# Fitting a minibinder to a Rhodobacterales integrase

How does a small helical protein grip a surface that mixes oily side chains, polar groups and positive charges? Covering the oily parts is usually favourable, but every polar group that loses its water needs a new partner. That is the problem posed by this site on a site-specific integrase from Rhodobacterales.

Target sequence: MPWIDVPEFYRTLEVPTTTNLALRMLILTAARSGPLRFMRYDQIEDDIWTIPAHQMKGRLGQTADFRVPLSGEAQRVVDLTKPFYRDGFLFPGLRKGVISDMTMGQHMRKAGLPYRPHGFKSSFRDWVADRTNAPREVAETSLGHVAGSQVERAYRRTDYLEQRRLIMNEWARYVTGEEESIHDDF

Starting binder, 63 residues: PPPWSPEEFLRVLAGQVIEFIEELADEDERRGPGSMSEEEIAQAVSEFLEPMRQLTENWLAAQ

A model of the two together, with the target as the first chain:
Amino acid sequence: MPWIDVPEFYRTLEVPTTTNLALRMLILTAARSGPLRFMRYDQIEDDIWTIPAHQMKGRLGQTADFRVPLSGEAQRVVDLTKPFYRDGFLFPGLRKGVISDMTMGQHMRKAGLPYRPHGFKSSFRDWVADRTNAPREVAETSLGHVAGSQVERAYRRTDYLEQRRLIMNEWARYVTGEEESIHDDF
Amino acid sequence: PPPWSPEEFLRVLAGQVIEFIEELADEDERRGPGSMSEEEIAQAVSEFLEPMRQLTENWLAAQ
């Protein structure tokens, strides 16, 4: 989805159903749908969602937990999931387990959209590039994309968490229509 | 959690019911149309109604 269209789509997710809340969190975190579907309250500490390394299974070179900063809006979504609570999951399935791997995509298809849930990572990355001064490496690290040596990955992961926290809060303000991203032209 | 108004709560329940019906229809299509027995459908309905009861109780407790 073009990033300019994301705020309008986000507004259609206002009713706090489990599917709408899952889509809101997917947009706000730019996470992958797999880890998001299995998101648990015990993976959240303050404003940090930690995805265990074993849930990153099937990605070559993923050997560490992945920390995801939760914006103020994302933390509000966490609170809105609490009435649905079942077995420690934020997004329980309608009967048991978690929402299916098809649920969010089918919602978007039934809304008449040609886009897929996976495309929100590109929406976030393109918005960072077009509307912010954040380095590309901050955006790529926010998506769980790590390049270079294991030493560089460990160092970069530590250094970027605060920058990622800031950019995720700016993204949430843009997505909700509270503020436009500030772009410094030099 | 912030309380929903009674109207907002009913919109949430209706949304969950619609999604459940669509999920059953999609599952039946994937398995082959008409492959779900009446017993399977009844079991799925029973499994869905328990979370909806819990959602209602949680909402009432938050008022």
């Amino acid at each position: 989805m073009p990033w300019i269209d994301v705020p309008e789509f986000y507004r259609t997710l206002e009713v706090p159903t489990t599917t709408n809340l899952a889509l809101r969190m997917l947009i706000l975190t730019a996470a992958r749908s797999g880890p998001l579907r299995f998101m648990r309250y015990d993976q959240i500490e303050d404003d940090i969602w930690t995805i265990p390394a074993h849930q990153m299974k099937g990605r070559l070179g993923q050997t560490a937990d992945f920390r995801v900063p939760l914006s103020g809006e994302a933390q509000r979504v966490v609170d809105l999931t609490k009435p649905f609570y079942r077995d420690g999951f934020l997004f329980p399935g309608l009967r048991k387990g978690v929402i299916s791997d098809m649920t969010m995509g089918q919602h978007m298809r039934k809304a008449g959209l040609p886009y897929r849930p996976h495309g929100f990572k590109s929406s976030f990355r393109d918005w960072v590039a077009d509307r912010t001064n954040a380095p590309r490496e901050v955006a790529e690290t926010s998506l769980g994309h790590v390049a270079g040596s294991q030493v560089e990955r460990a160092y970069r992961r530590t250094d970027y968490l605060e920058q990622r926290r800031l950019i995720m809060n700016e993204w949430a303000r843009y997505v909700t229509g509270e503020e436009e991203s500030i772009h410094d032209d030099f | 959690p912030p309380p929903w108004s009674p109207e907002e709560f009913l919109r949430v329940l209706a949304g969950q019911v619609i999604e459940f019906i669509e999920e059953l229809a999609d599952e039946d299509e994937r398995r082959g149309p008409g492959s779900m027995s009446e017993e399977e459908i009844a079991q799925a309905v029973s499994e869905f109604l328990e979370p909806m009861r819990q959602l209602t109780e949680n909402w009432l407790a938050a008022q």

Every structure and outcome here is a computer prediction, with no laboratory measurement behind it. Each mutant is built from, and compared with, the working design, meaning the best so far.

## 1. Mutant E19S/N58V

Problem: Binder Glu19, in helix 1, hydrogen-bonds to target Thr19. Binder Asn58, in helix 2, bonds to the backbone of target Pro83. What happens to binding with E19S/N58V?

Solution: It is predicted to get much weaker, and no reliable bound structure emerges. Serine may be too short, and valine has no polar side chain, so either could be responsible.

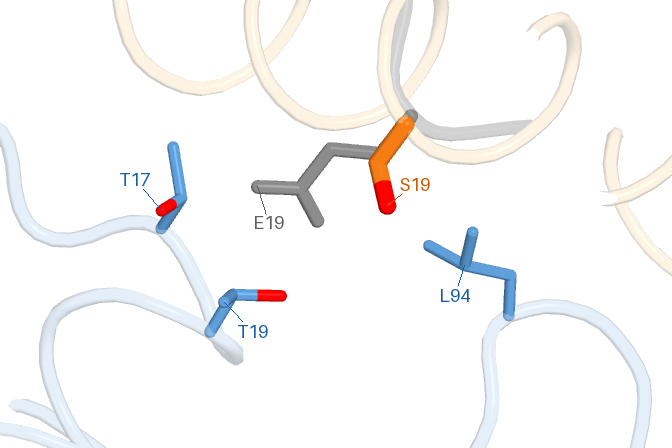
E19S is overlaid on the earlier design's pose near target Thr17, Thr19 and Leu94, with the old side chain gray, the new one orange and target residues blue. Dashes in these pictures mark polar contacts in a single prediction; the text counts only contacts that most of the models share.

## 2. Mutant E19D/R30M/N58L

Problem: The same two hydrogen-bonding residues change, along with binder Arg30, a helix 1 residue without a steady target contact. Is E19D/R30M/N58L enhancing, neutral or detrimental?

Solution: Strongly detrimental to predicted affinity, leaving the binder's placement uncertain. Aspartate keeps the charge with less reach, while leucine cannot replace the asparagine's bond. Their effects cannot be separated.

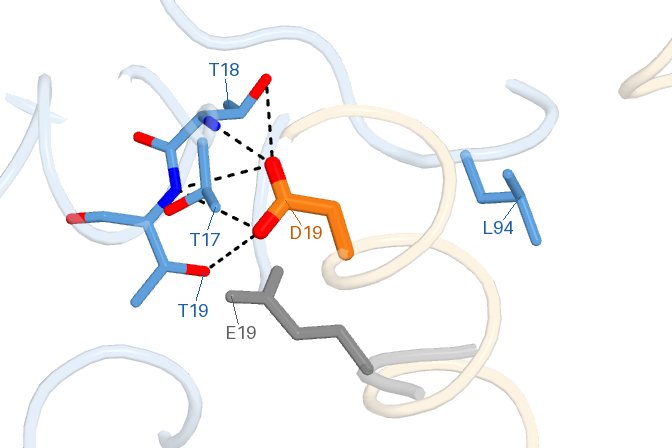
E19D is shown with target Thr17, Thr18, Thr19 and Leu94.

## 3. Mutant E19Y/F20D

Problem: Next to binder Glu19, Phe20 rests against target Arg95. How does E19Y/F20D affect complex formation?

Solution: It is predicted to be strongly disfavoured, with no dependable pose. Aspartate might seem to suit arginine, but it gives up the ring's broad surface, and tyrosine may fit poorly among the target's threonines.

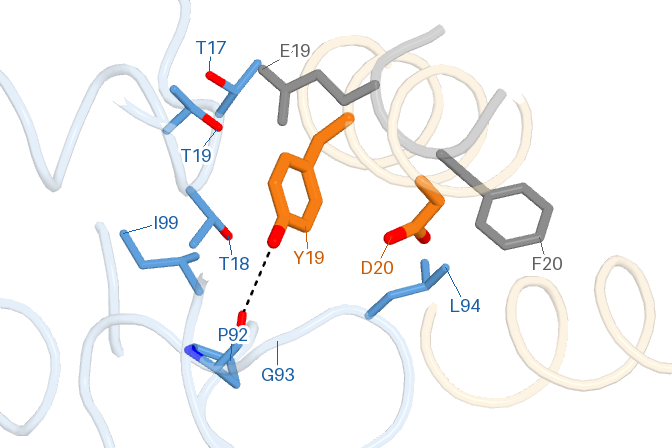
E19Y/F20D is shown near target Thr17, Thr19, Gly93 and Leu94.

## 4. Mutant E47D

Problem: Binder Glu47, in helix 2, lies against target Arg95 and forms a salt bridge with it. Is binding preserved, improved or reduced following E47D?

Solution: Roughly preserved, in the prediction. The shorter Asp47 still touches Arg95 but loses the bridge, which therefore seems dispensable. With no clear gain, Glu47 stays.

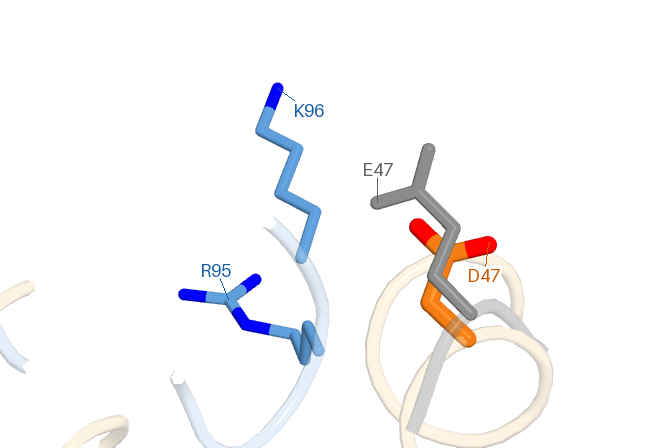
E47D is shown with target Arg95 and Lys96.

## 5. Mutant Q16L/F48L

Problem: Binder Gln16, in helix 1, touches target Thr17 and Phe84 and hydrogen-bonds to Thr18, including its backbone. Binder Phe48, in helix 2, meets target Leu94. Does Q16L/F48L favour binding?

Solution: It is predicted to disfavour it heavily, and no convincing complex forms. Leu16 cannot supply those hydrogen bonds, and Leu48 offers less surface. Either loss could matter.

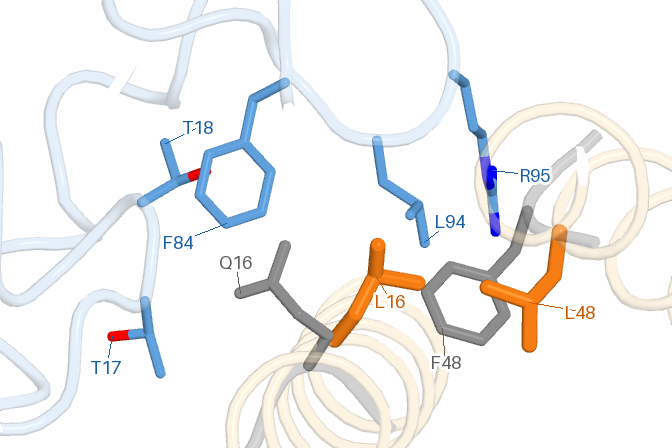
Q16L/F48L is shown with target Thr17, Thr18, Phe84, Leu94 and Arg95.

## 6. Mutant P3V

Problem: Binder Pro3, in the N-terminal loop, has no lasting contact with the target. What happens to binding with P3V?

Solution: Predicted binding improves, and P3V joins the working design. Val3 makes no steady contact either, so the contacts do not explain the gain.

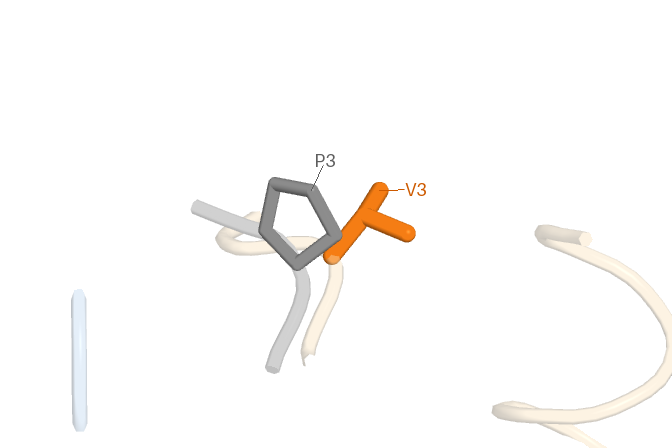
P3V is shown, with no target residue close enough to draw.

## 7. Mutant W4Y/Q16E/D26E

Problem: The binder's loop residue Trp4 covers target Pro16, Pro83 and Phe84. Binder Gln16 bonds to the backbone of target Thr18, and Asp26 in helix 1 pairs with target Lys110. How would you classify W4Y/Q16E/D26E?

Solution: Strongly detrimental, by prediction, with no trustworthy pose. One plausible cause is that Glu16 brings a charge and lacks glutamine's hydrogen-bond donor, though the other substitutions may contribute.

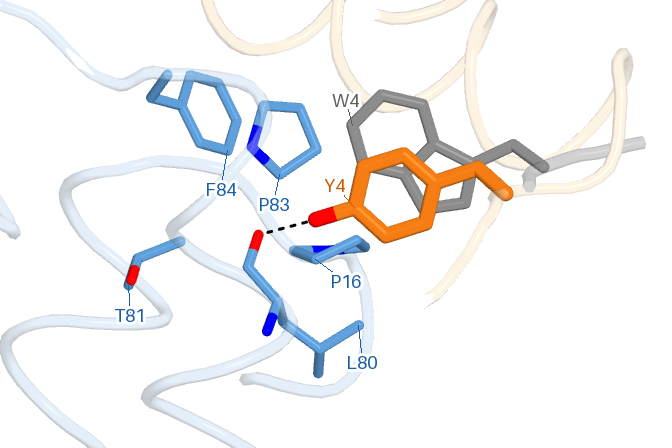
W4Y is shown near target Pro16, Leu80, Pro83 and Phe84.

## 8. Mutant W4M/S37T/P51N

Problem: Binder Trp4 changes again, along with Ser37, a loop residue without steady contacts, and Pro51 in helix 2, which grazes target Arg86 and Leu94. What does W4M/S37T/P51N do to complex formation?

Solution: It is predicted to be favoured, and all three are kept. Asn51 hydrogen-bonds to the backbone of target Leu94 and Arg95, Met4 only brushes Pro16 and Pro83, and Thr37 makes no steady contact. Binder Asn58 regains its bond to target Pro83, while Pro2 leaves target Leu80. New bonds and a helix relieved of proline could explain the gain, but P51N is not tested alone.

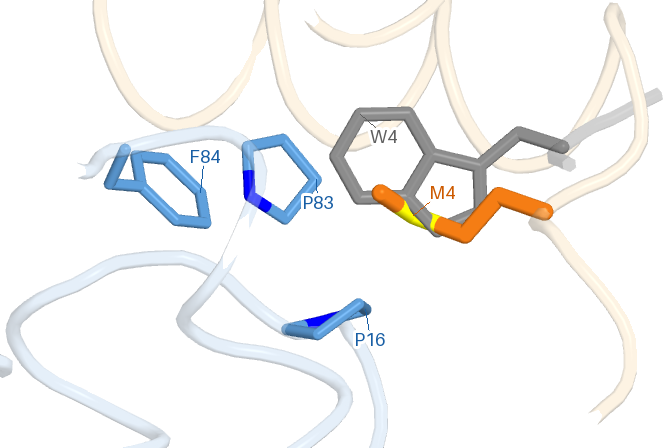
W4M is shown with target Pro16, Pro83 and Phe84.

## 9. Mutant R30I/E47T/F48D

Problem: Binder Arg30 now skims target Met102 and Gln106, Glu47 bridges to target Arg95 and Lys96, and Phe48 sits on target Leu94. Is binding preserved, improved or reduced following R30I/E47T/F48D?

Solution: Greatly reduced, in the prediction, with no settled placement. Asp48 would put a charge against an oily leucine, and Thr47 cannot form salt bridges. Both are reasonable suspects.

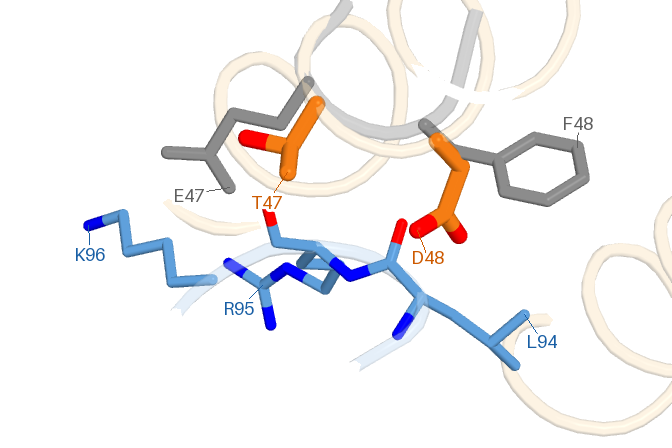
E47T/F48D is overlaid on the earlier design's pose beside target Leu94, Arg95 and Lys96.

## 10. Mutant F20M/L55F

Problem: Binder Phe20 contacts target Arg95, and Leu55 in helix 2 nestles against target Pro83 and Phe84. Does F20M/L55F favour binding or disfavour it?

Solution: It strongly disfavours predicted binding. Met20 touches both Leu94 and Arg95, but Phe55 keeps only Phe84, and binder Glu47 loses target Lys96. Both substitutions stay hydrophobic, which suggests that shape matters too.

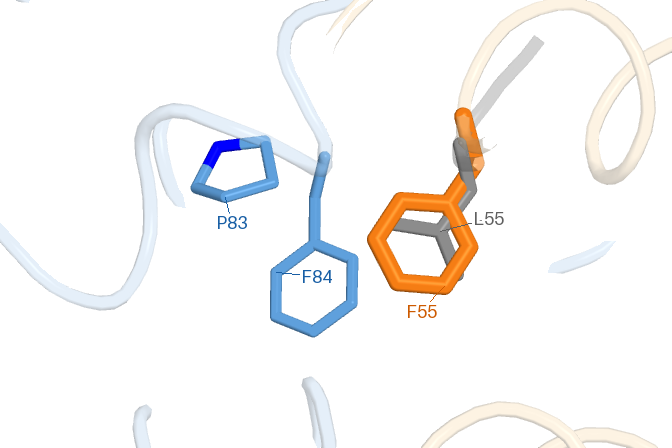
L55F is shown with target Pro83 and Phe84.

## 11. Mutant V12Y/A44E

Problem: Binder Val12, in helix 1, fits against target Pro16 and Phe84. Binder Ala44, in helix 2, touches target Arg95. What happens with V12Y/A44E?

Solution: Predicted binding gets much weaker, and the pose becomes unreliable. Both new side chains are larger, so crowding may outweigh any attraction between Glu44 and Arg95.

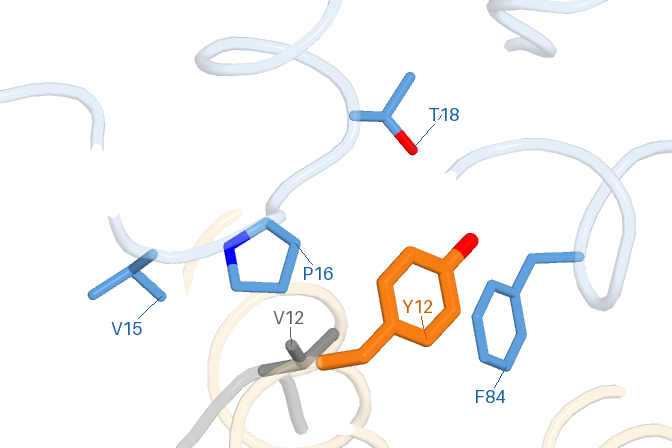
V12Y is shown with target Val15, Pro16, Thr18 and Phe84.

## 12. Mutant V12T/E22S

Problem: Binder Val12 changes again, with Glu22 in helix 1, which now only just reaches target Lys110. Is V12T/E22S enhancing, neutral or detrimental?

Solution: Enhancing, by prediction, and both are kept. Thr12, shaped much like valine, retains target Pro16 and Phe84. Ser22 hydrogen-bonds to Lys110, and binder Pro2 picks up target Asp79. These new contacts may help, but neither substitution can take sole credit.

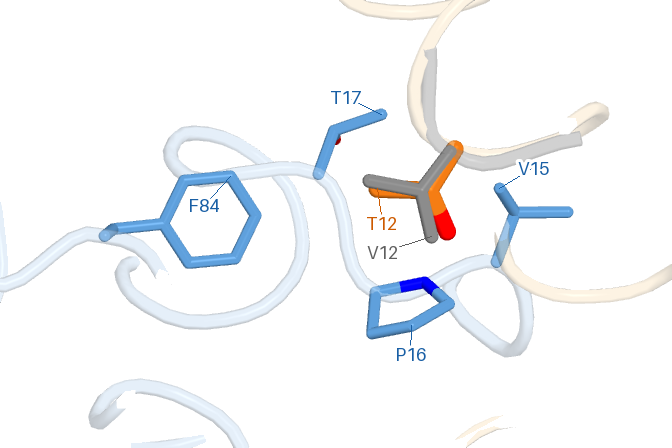
V12T is shown with target Val15, Pro16, Thr17 and Phe84.

## 13. Mutant S5P/S22E

Problem: The binder's loop residue Ser5 has no steady target contact, while Ser22 bonds to target Lys110. What does S5P/S22E do to complex formation?

Solution: It is predicted to be strongly disfavoured, with no credible pose. Earlier working designs tolerate Glu22, so suspicion falls on Pro5, which may constrain the backbone leading into helix 1.

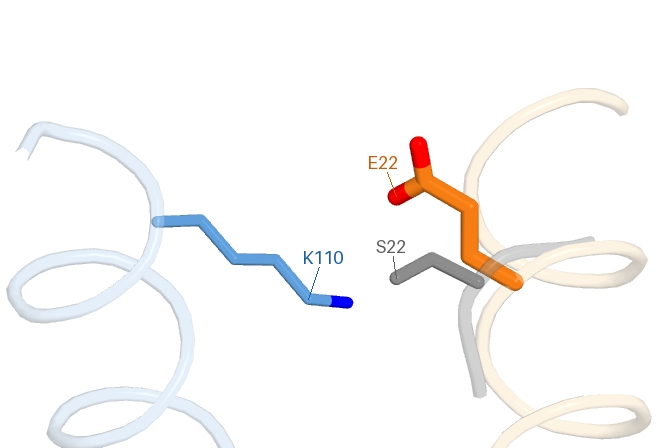
S22E is shown with target Lys110.

## 14. Mutant Q16A/L55M

Problem: Binder Gln16 touches target Thr17, Phe84 and Leu94 and bonds to the Thr18 backbone. Binder Leu55 contacts target Pro83 and Phe84. Is binding preserved, improved or reduced following Q16A/L55M?

Solution: Sharply reduced, in the prediction. Met55 keeps both contacts, whereas Ala16 loses the hydrogen bond and scarcely reaches Thr17 and Leu94. Losing glutamine is the likelier cause.

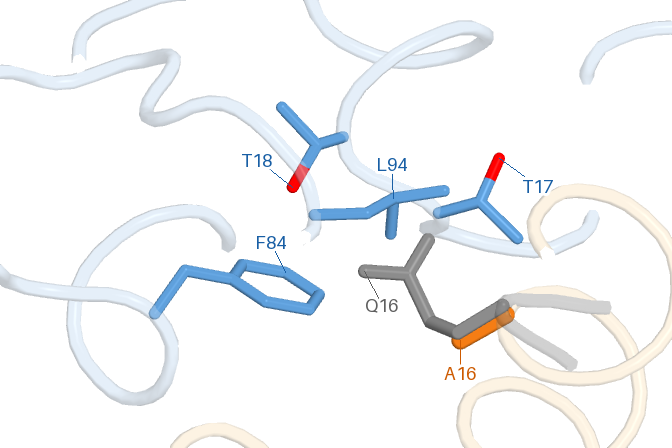
Q16A is shown with target Thr17, Thr18, Phe84 and Leu94.

## 15. Mutant N58D

Problem: Binder Asn58 lies against target Pro83 and bonds to its backbone. Does N58D, nearly identical in shape, favour binding?

Solution: This change alone strongly disfavours predicted binding and leaves no reliable pose. Proline's backbone carbonyl needs a hydrogen-bond donor. Aspartate lacks one, as do the valine and leucine tried earlier, which probably explains the loss.

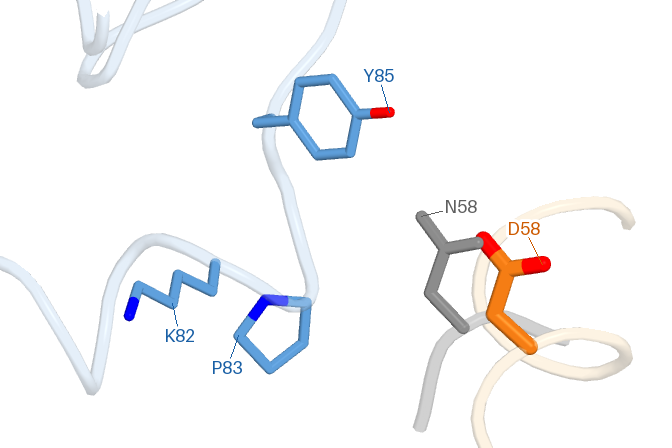
N58D is shown with target Lys82, Pro83 and Tyr85.

## 16. Mutant E8V/S22E

Problem: Binder Glu8, in helix 1, makes no steady contact, and Ser22 bonds to target Lys110. What happens to binding with E8V/S22E?

Solution: It is predicted to improve, and both are kept. Val8 adds a nonpolar contact with target Pro16, and Glu22 forms a salt bridge with Lys110. Either may help, and the result adds to the suspicion of Pro5 in mutant 13.

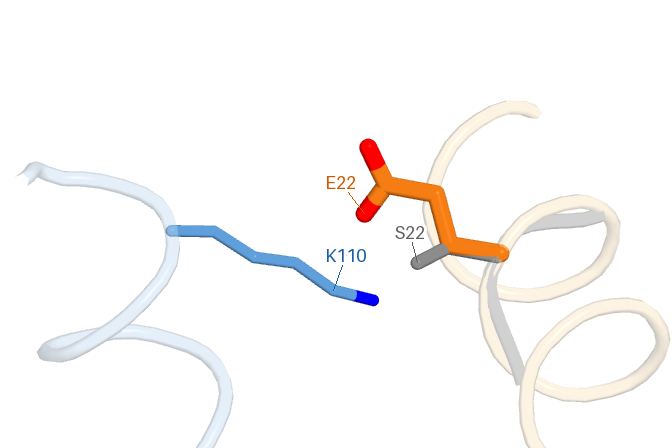
S22E is shown beside target Lys110.

## What this target wants

Mutant 16 is the best design overall, with a confidently modelled interface and a far better predicted outcome than the start. It carries P3V, W4M, E8V, V12T, S37T and P51N, with position 22 back at glutamate.

Final binder: PPVMSPEVFLRTLAGQVIEFIEELADEDERRGPGSMTEEEIAQAVSEFLENMRQLTENWLAAQ

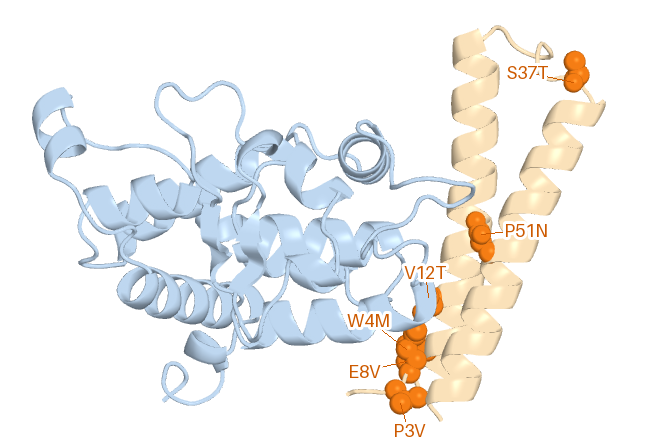
The final complex shows the target in pale blue, the binder in pale orange and the side chains that differ from the start as orange spheres.

The predictions favour amides that can hydrogen-bond to the target's backbone: binder Gln16 at Thr18, Asn51 at Leu94 and Arg95, and Asn58 at Pro83. Only Asn58 is supported by a single substitution. Binder Glu19 adds bonds to target Thr17 and Thr19.

They also favour modest, mostly nonpolar side chains at binder positions 4, 8, 12 and 55 over target Pro16, Pro83 and Phe84. Binder Phe48 covers target Leu94, while Phe20 and the small Ala44 meet Arg95. Acids complement the target's positive charges, with binder Glu22 and Asp26 at Lys110 and Glu27 and Glu47 at Arg95, although position 47 tolerates aspartate.

The predictions argue most clearly against aspartate at binder position 58. Mutants with several substitutions also caution against replacing Gln16 or Glu19, putting acids at 20, 44 or 48, placing rings at 12 or 55, and introducing proline at 5.